Mutating a minibinder against a Microbacterium MarR family regulator

The target is a MarR family transcriptional regulator from Microbacterium.

Target sequence: MTSAAHPIDSAQAPAEGDPGRPERVARLVEQLRLVDAQLVRQRSSPSGFSDADRAVIRLILEETARGSEITPSFIAARLHLTPPAVTAIVDRLSRAGIATVSPHPTDRRKKLVTPLDDSIDADHVDPLTSRLRALAARLSPEDSAVIADFLQDVLTAISAR

Starting binder: GLSKAERIYLWLYRDIREMYALGIEEEDFPDSVLDSFHDVAEEKFGEIDYDDAAAIYHAAVAAFFKKVRQ

Predicted starting complex, target first:
């Protein structure tokens, strides 16, 4: 996006050059979708892990460090994945020696997911998410709430039907 | 209209496509994923005989990945 410092660029748009305008937000969401699609096509990782794989690995490592119990339904809720998708990913990570799945101690219909190799650095496995988290951490709680509500609405719109 | 089995099949086919976009490959659809699908499908469509769910699952997986290989 080019800065609108030159008067010629102002000729066709109402209220030009205001970085807080809704039109700018819409353009940035569109640009984000295009960039993300391009990143998916540029599969450069030698590890063979998808973005979804990396997100699950990160979540497992972070929540285990907090002492949290991790179930497939917790993963599904936190990452907005369906239960079948979580099952498939967790099974793949188990085959790869990253995680292990065991029966839940108090509800045998449930499974616990634990890291098999706790030396794995989440930032190394998923550096993009680490950078995005650092950006979000700079936001005030008020700005975070507004942005999160908007992003949730966008996710809902994209997922509709 | 569409039968219950046809609605479940189309819904599952969409899920498989989305899972593929997440990097989930054909070999990642073992019986544990079928069990997950059956649970979610019963929440959405009501009671479904397991063997019927399995037939729908295997048909949808096979159809999707046959199309991908072309």
């Amino acid at each position: 996006m080019t800065s609108a410092a030159h008067p010629i660029d102002s000729a066709q748009a109402p209220a030009e050059g205001d970085p807080g305008r809704p039109e700018r937000v819409a353009r940035l969401v569109e640009q984000l979708r295009l960039v993300d699609a391009q990143l998916v096509r540029q599969r450069s990782s030698p590890s063979g892990f998808s973005d979804a794989d990396r997100a699950v690995i990160r979540l497992i490592l972070e929540e285990t460090a907090r002492g949290s119990e991790i179930t497939p339904s917790f993963i599904a809720a936190r990452l907005h994945l369906t239960p079948p998708a979580v099952t498939a990913i967790v099974d793949r990570l188990s085959r790869a020696g990253i995680a292990t799945v065991s029966p839940h101690p108090t509800d045998r219909r449930k499974k616990l997911v634990t890291p098999l190799d706790d030396s794995i650095d989440a930032d190394h496995v998923d550096p993009l998410t680490s950078r995005l988290r650092a950006l979000a951490a700079r936001l005030s709680p008020e700005d975070s709430a507004v942005i999160a509500d908007f992003l949730q609405d966008v996710l809902t719109a994209i997922s509709a039907r | 209209g569409l039968s219950k089995a046809e609605r479940i099949y189309l819904w599952l086919y969409r899920d498989i496509r989305e899972m593929y976009a997440l990097g989930i490959e054909e070999e990642d659809f073992p019986d544990s994923v079928l069990d997950s699908f059956h649970d979610v499908a019963e929440e959405k469509f009501g009671e479904i005989d397991y063997d019927d769910a399995a037939a729908i699952y295997h048909a949808a997986v096979a159809a999707f990945f046959k199309k991908v290989r072309q």

All structures here are modeled, and every binding outcome is a prediction from the modeled interface, not a measurement.

Trial 1. The starting binder, our first reference, gets histidine in place of Leu22 and asparagine in place of Ser36. Leu22 rests against target Ala52 and Leu81, with a backbone hydrogen bond to Ser50, while Ser36 touches target Pro84 and hydrogen bonds to Thr87. The pair is predicted to diminish binding sharply and is dropped. No reliable complex emerges, and either mutation could be responsible.

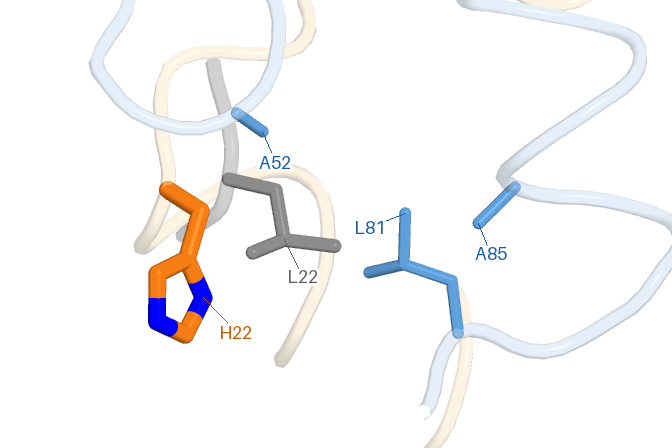
Histidine (orange) in place of Leu22 (gray), with target Ala52, Leu81 and Ala85 in blue. Throughout, dashed lines are the polar contacts of just the one model drawn; the text counts only contacts that most of the models share.

Trial 2. The same two contact positions receive phenylalanine in place of Leu22 and aspartate in place of Ser36. This too is predicted to diminish binding greatly, so the reference stays. The binder's placement is uncertain. A bulky ring or a charge beside target Pro84 might fit poorly, but their effects cannot be separated.

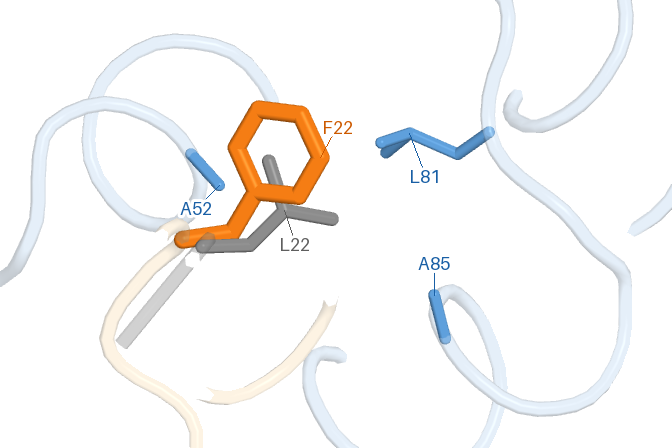
Phenylalanine in place of Leu22, near target Ala52, Leu81 and Ala85.

Trial 3. Glycine goes in place of Glu25, a binder loop residue that only grazes target Arg92. Predicted binding is essentially unchanged, and the mutation is not kept. Glycine makes no lasting contact, suggesting that the glutamate contributes little despite the opposite charge nearby.

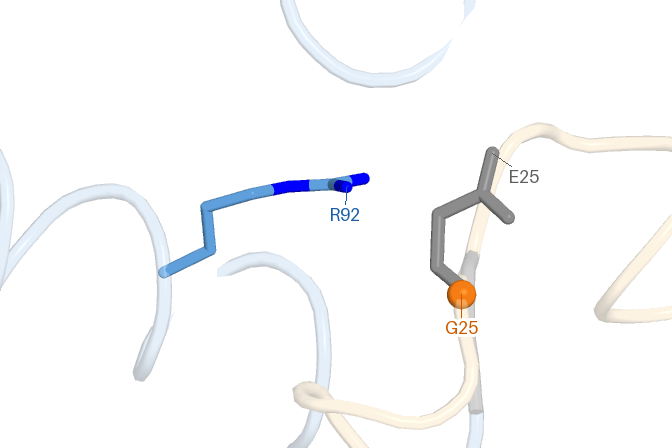
Glycine in place of Glu25, beside target Arg92.

Trial 4. The binder takes histidine in place of Asp28 and valine in place of Ser36. Asp28 forms salt bridges with target Arg92 and Arg95, and Ser36 hydrogen bonds to target Thr87. Together the mutations are predicted to diminish binding, and both are discarded. The new contacts are uncertain. Losing the negative charge, the hydroxyl or both could account for the result.

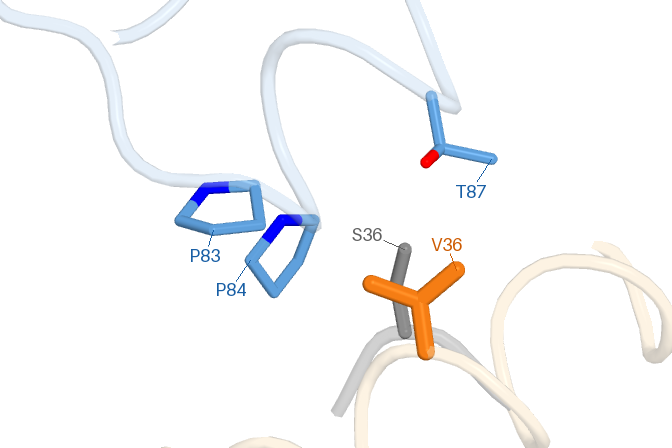
Valine in place of Ser36, with target Pro83, Pro84 and Thr87.

Trial 5. Next come phenylalanine in place of Arg14, which has no stable target contact, and serine in place of Ile24, which lies against target Ala85, Ala88 and Ile89. The combination is predicted to diminish binding severely and is set aside. The model cannot place this binder reliably. Stripping the nonpolar cover from that patch is a plausible cause, though the Arg14 mutation may also matter.

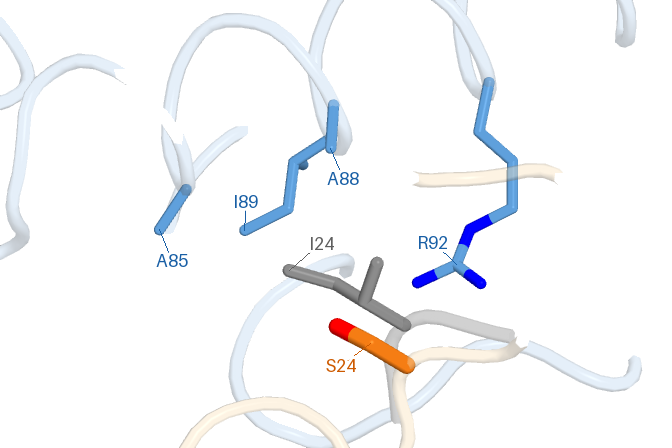
Serine in place of Ile24, with target Ala85, Ala88, Ile89 and Arg92.

Trial 6. Glutamate goes in place of Val33, which sits on the binder's second helix against target Thr87 and Ala88. This mutation alone is predicted to diminish binding sharply, so valine stays. There is no dependable bound structure, but a longer, charged side chain probably suits this close contact poorly, especially with target Asp91 nearby.

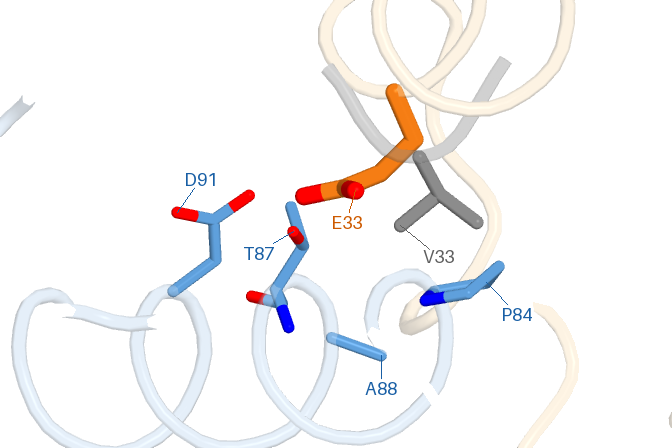
Glutamate in place of Val33, with target Pro84, Thr87, Ala88 and Asp91.

Trial 7. The mutation is threonine in place of Ser36, the second-helix partner of target Pro84 and Thr87. It is predicted to boost binding, and this design becomes the reference. Thr36 keeps both the Pro84 contact and the hydrogen bond to Thr87, and also reaches target Pro83. Its extra methyl group likely adds packing while the hydroxyl continues to do its job.

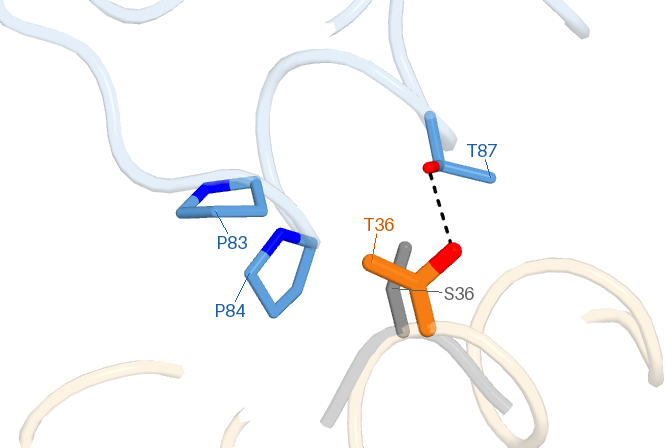
Threonine in place of Ser36, with target Pro83, Pro84 and Thr87.

Trial 8. Leucine in place of Val33 changes the binder side chain facing target Thr87 and Ala88. The mutation is predicted to diminish binding greatly and is not retained. Its contacts cannot be assigned with confidence. Since nonpolar leucine fares badly just as glutamate does, size and shape probably matter here, and hydrophobicity alone seems insufficient.

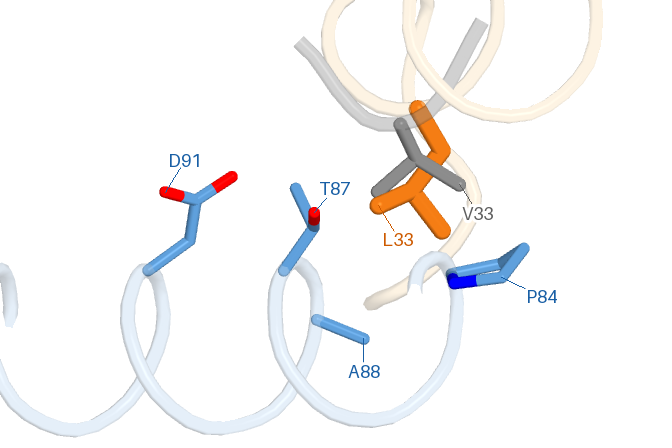
Leucine in place of Val33, near target Pro84, Thr87, Ala88 and Asp91.

Trial 9. On the binder's first helix, isoleucine goes in place of Leu22, which contacts target Ser50, Ala52 and Leu81. Binding is predicted to stay about level, and the reference keeps leucine. Ile22 preserves the Ala52 contact and the backbone hydrogen bond to Ser50 but no longer leans on Leu81, so that contact appears dispensable with a similar aliphatic residue here.

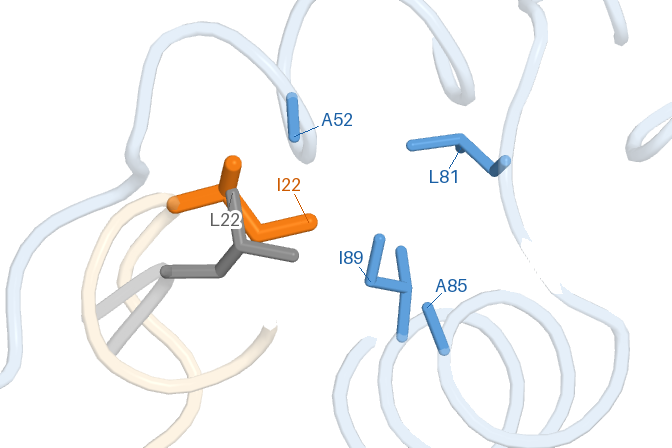
Isoleucine in place of Leu22, with target Ala52, Leu81, Ala85 and Ile89.

Trial 10. The binder gets leucine in place of Thr36, which touches target Pro83 and Pro84 and hydrogen bonds to Thr87. Leucine is predicted to diminish binding steeply, so threonine remains. No trustworthy arrangement of the two chains results. Leucine has no hydroxyl to offer and is probably too large to sit against the prolines.

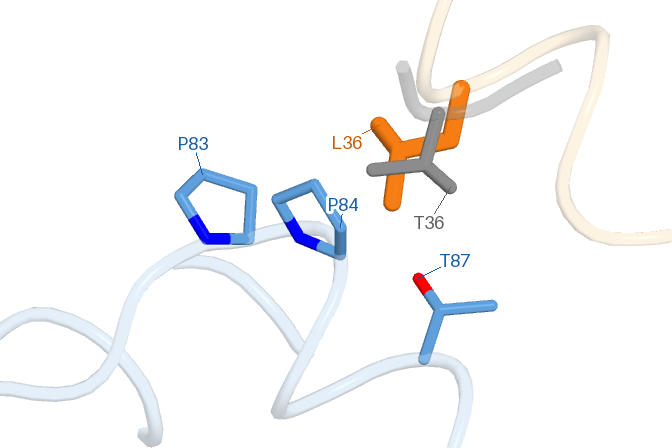
Leucine in place of Thr36, with target Pro83, Pro84 and Thr87.

Trial 11. This trial combines methionine in place of Ile24 with serine in place of Val33. Between them, the original residues cover target Ala85, Thr87, Ala88 and Ile89. The pair is predicted to diminish binding heavily and is dropped. The bound geometry is unresolved. Both mutations remove a branched nonpolar side chain, and either could loosen the packing on this target helix.

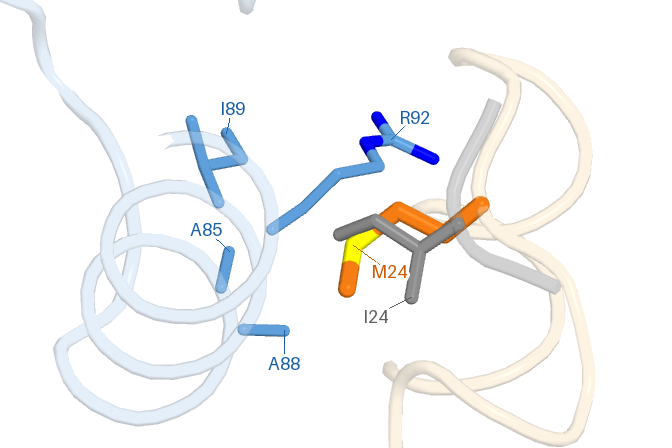
Methionine in place of Ile24, near target Ala85, Ala88, Ile89 and Arg92.

Trial 12. The binder's first helix receives asparagine in place of Asp15, which brushes target Thr82, and serine in place of Arg17, which has no consistent target contact. These mutations are predicted to boost binding, and both enter the reference. Their own contacts are unchanged, but binder Phe37 now settles against target Pro84. The benefit may therefore be indirect, and neither mutation can be credited alone.

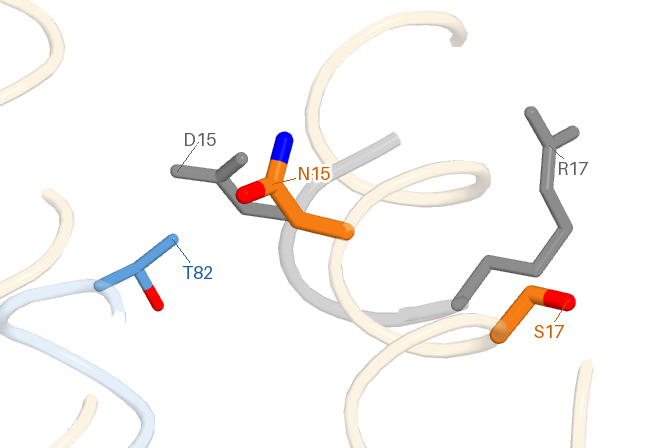
Asparagine in place of Asp15 and serine in place of Arg17, with target Thr82.

Trial 13. Tyrosine in place of Phe37 adds a hydroxyl to the binder ring lying on target Pro84. It is predicted to diminish binding, and phenylalanine is kept. Tyr37 only skims the proline. Accommodating the hydroxyl may shift the ring out of a favorable aromatic contact.

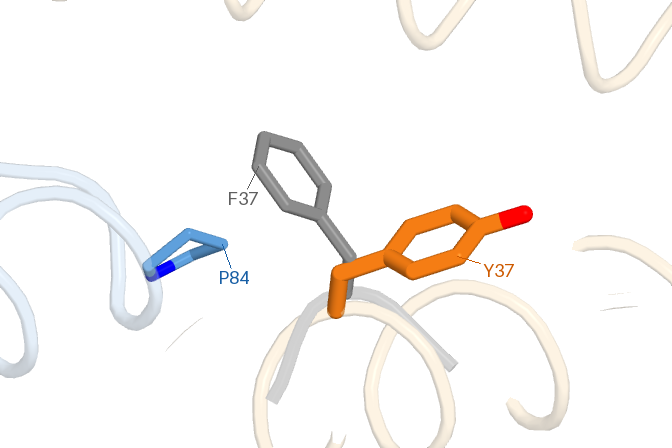
Tyrosine in place of Phe37, beside target Pro84.

Trial 14. Aspartate goes in place of Ser32, a residue on the binder's second helix that hydrogen bonds to target Asp91. The change is predicted to diminish binding drastically and is discarded. The model offers no reliable contacts, but replacing a hydrogen bond donor with a carboxylate likely sets two negative charges against each other.

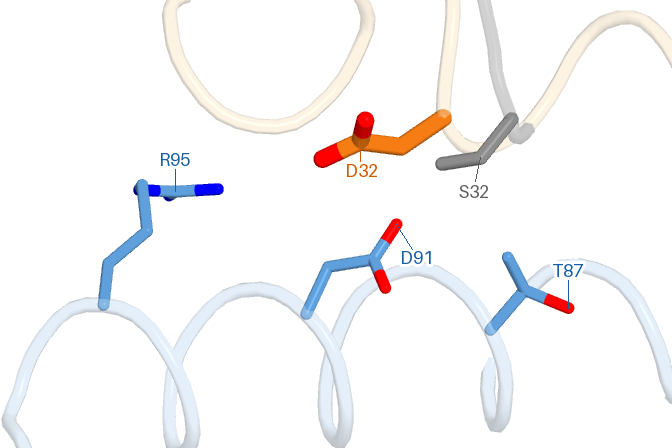
Aspartate in place of Ser32, with target Thr87, Asp91 and Arg95.

Trial 15. The binder takes proline in place of Glu47 in a loop and leucine in place of Ile56 in its third helix. Neither original residue has a persistent target contact. The pair is predicted to boost binding and joins the reference. The new residues also stay off the target, so contacts do not explain the gain. A stiffer loop or altered internal packing is possible.

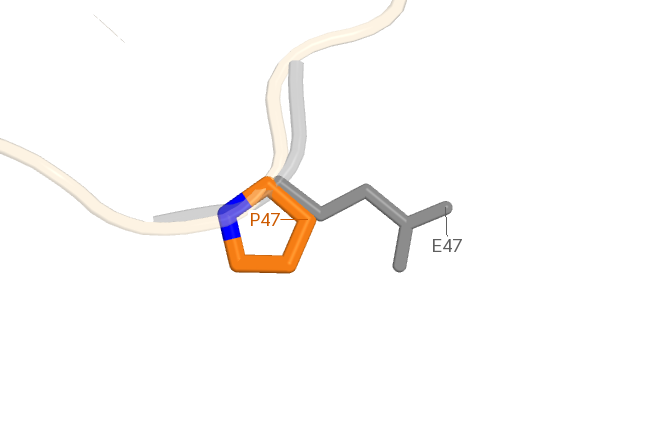
Proline in place of Glu47, with no target residue close enough to show.

Trial 16. Threonine goes in place of Pro30, a binder loop residue in slight contact with target Asp91. This is predicted to boost binding and is carried forward. Thr30 lightly touches target Asp91 and Arg95. A hydroxyl may suit this charged edge, although such faint contacts leave the reason uncertain.

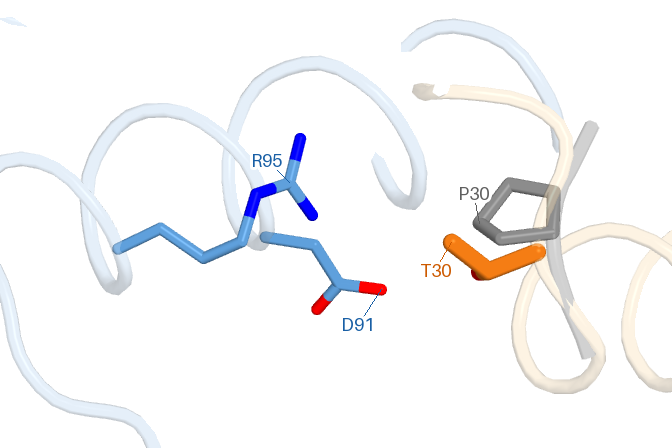
Threonine in place of Pro30, near target Asp91 and Arg95.

The best design is the one from trial 16, carrying Asn15, Ser17, Thr30, Thr36, Pro47 and Leu56. Together these mutations are predicted to boost binding greatly over the start, and the interface is modeled with confidence.

Final binder: GLSKAERIYLWLYRNISEMYALGIEEEDFTDSVLDTFHDVAEEKFGPIDYDDAAALYHAAVAAFFKKVRQ

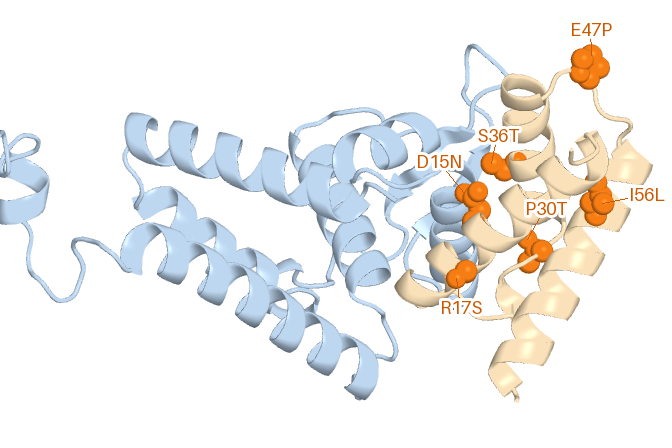
The final complex, with the target pale blue, the binder pale orange and the mutated side chains as orange spheres.

The predictions favor a binder that lays closely fitting nonpolar side chains along the target helix from Pro83 to Ile89. Binder Met19 covers Pro84 and Ala85, Ile24 covers Ala85, Ala88 and Ile89, and Val33 meets Thr87 and Ala88. Binder Phe37 and Val40 rest on Pro84 and Pro83, respectively. Position 33 does best with compact valine, position 37 with phenylalanine, and position 36 with threonine, which combines packing with a hydrogen bond. Position 22 accepts leucine or isoleucine.

Around that patch, the favored design pairs binder Asp28 with target Arg92 and Arg95, while the backbones of binder Leu22 and Gly23 hydrogen bond to target Ser50 and Arg92. Binder Ser32 is retained, although its bond to target Asp91 is not among the final model's main contacts, so avoiding a negative charge there may matter more than the bond itself.

The predictions argue against aspartate at binder position 32, longer side chains at 33, leucine at 36 and tyrosine at 37. Replacing Ile24 or Asp28 also looks risky, but that evidence comes only from paired mutations.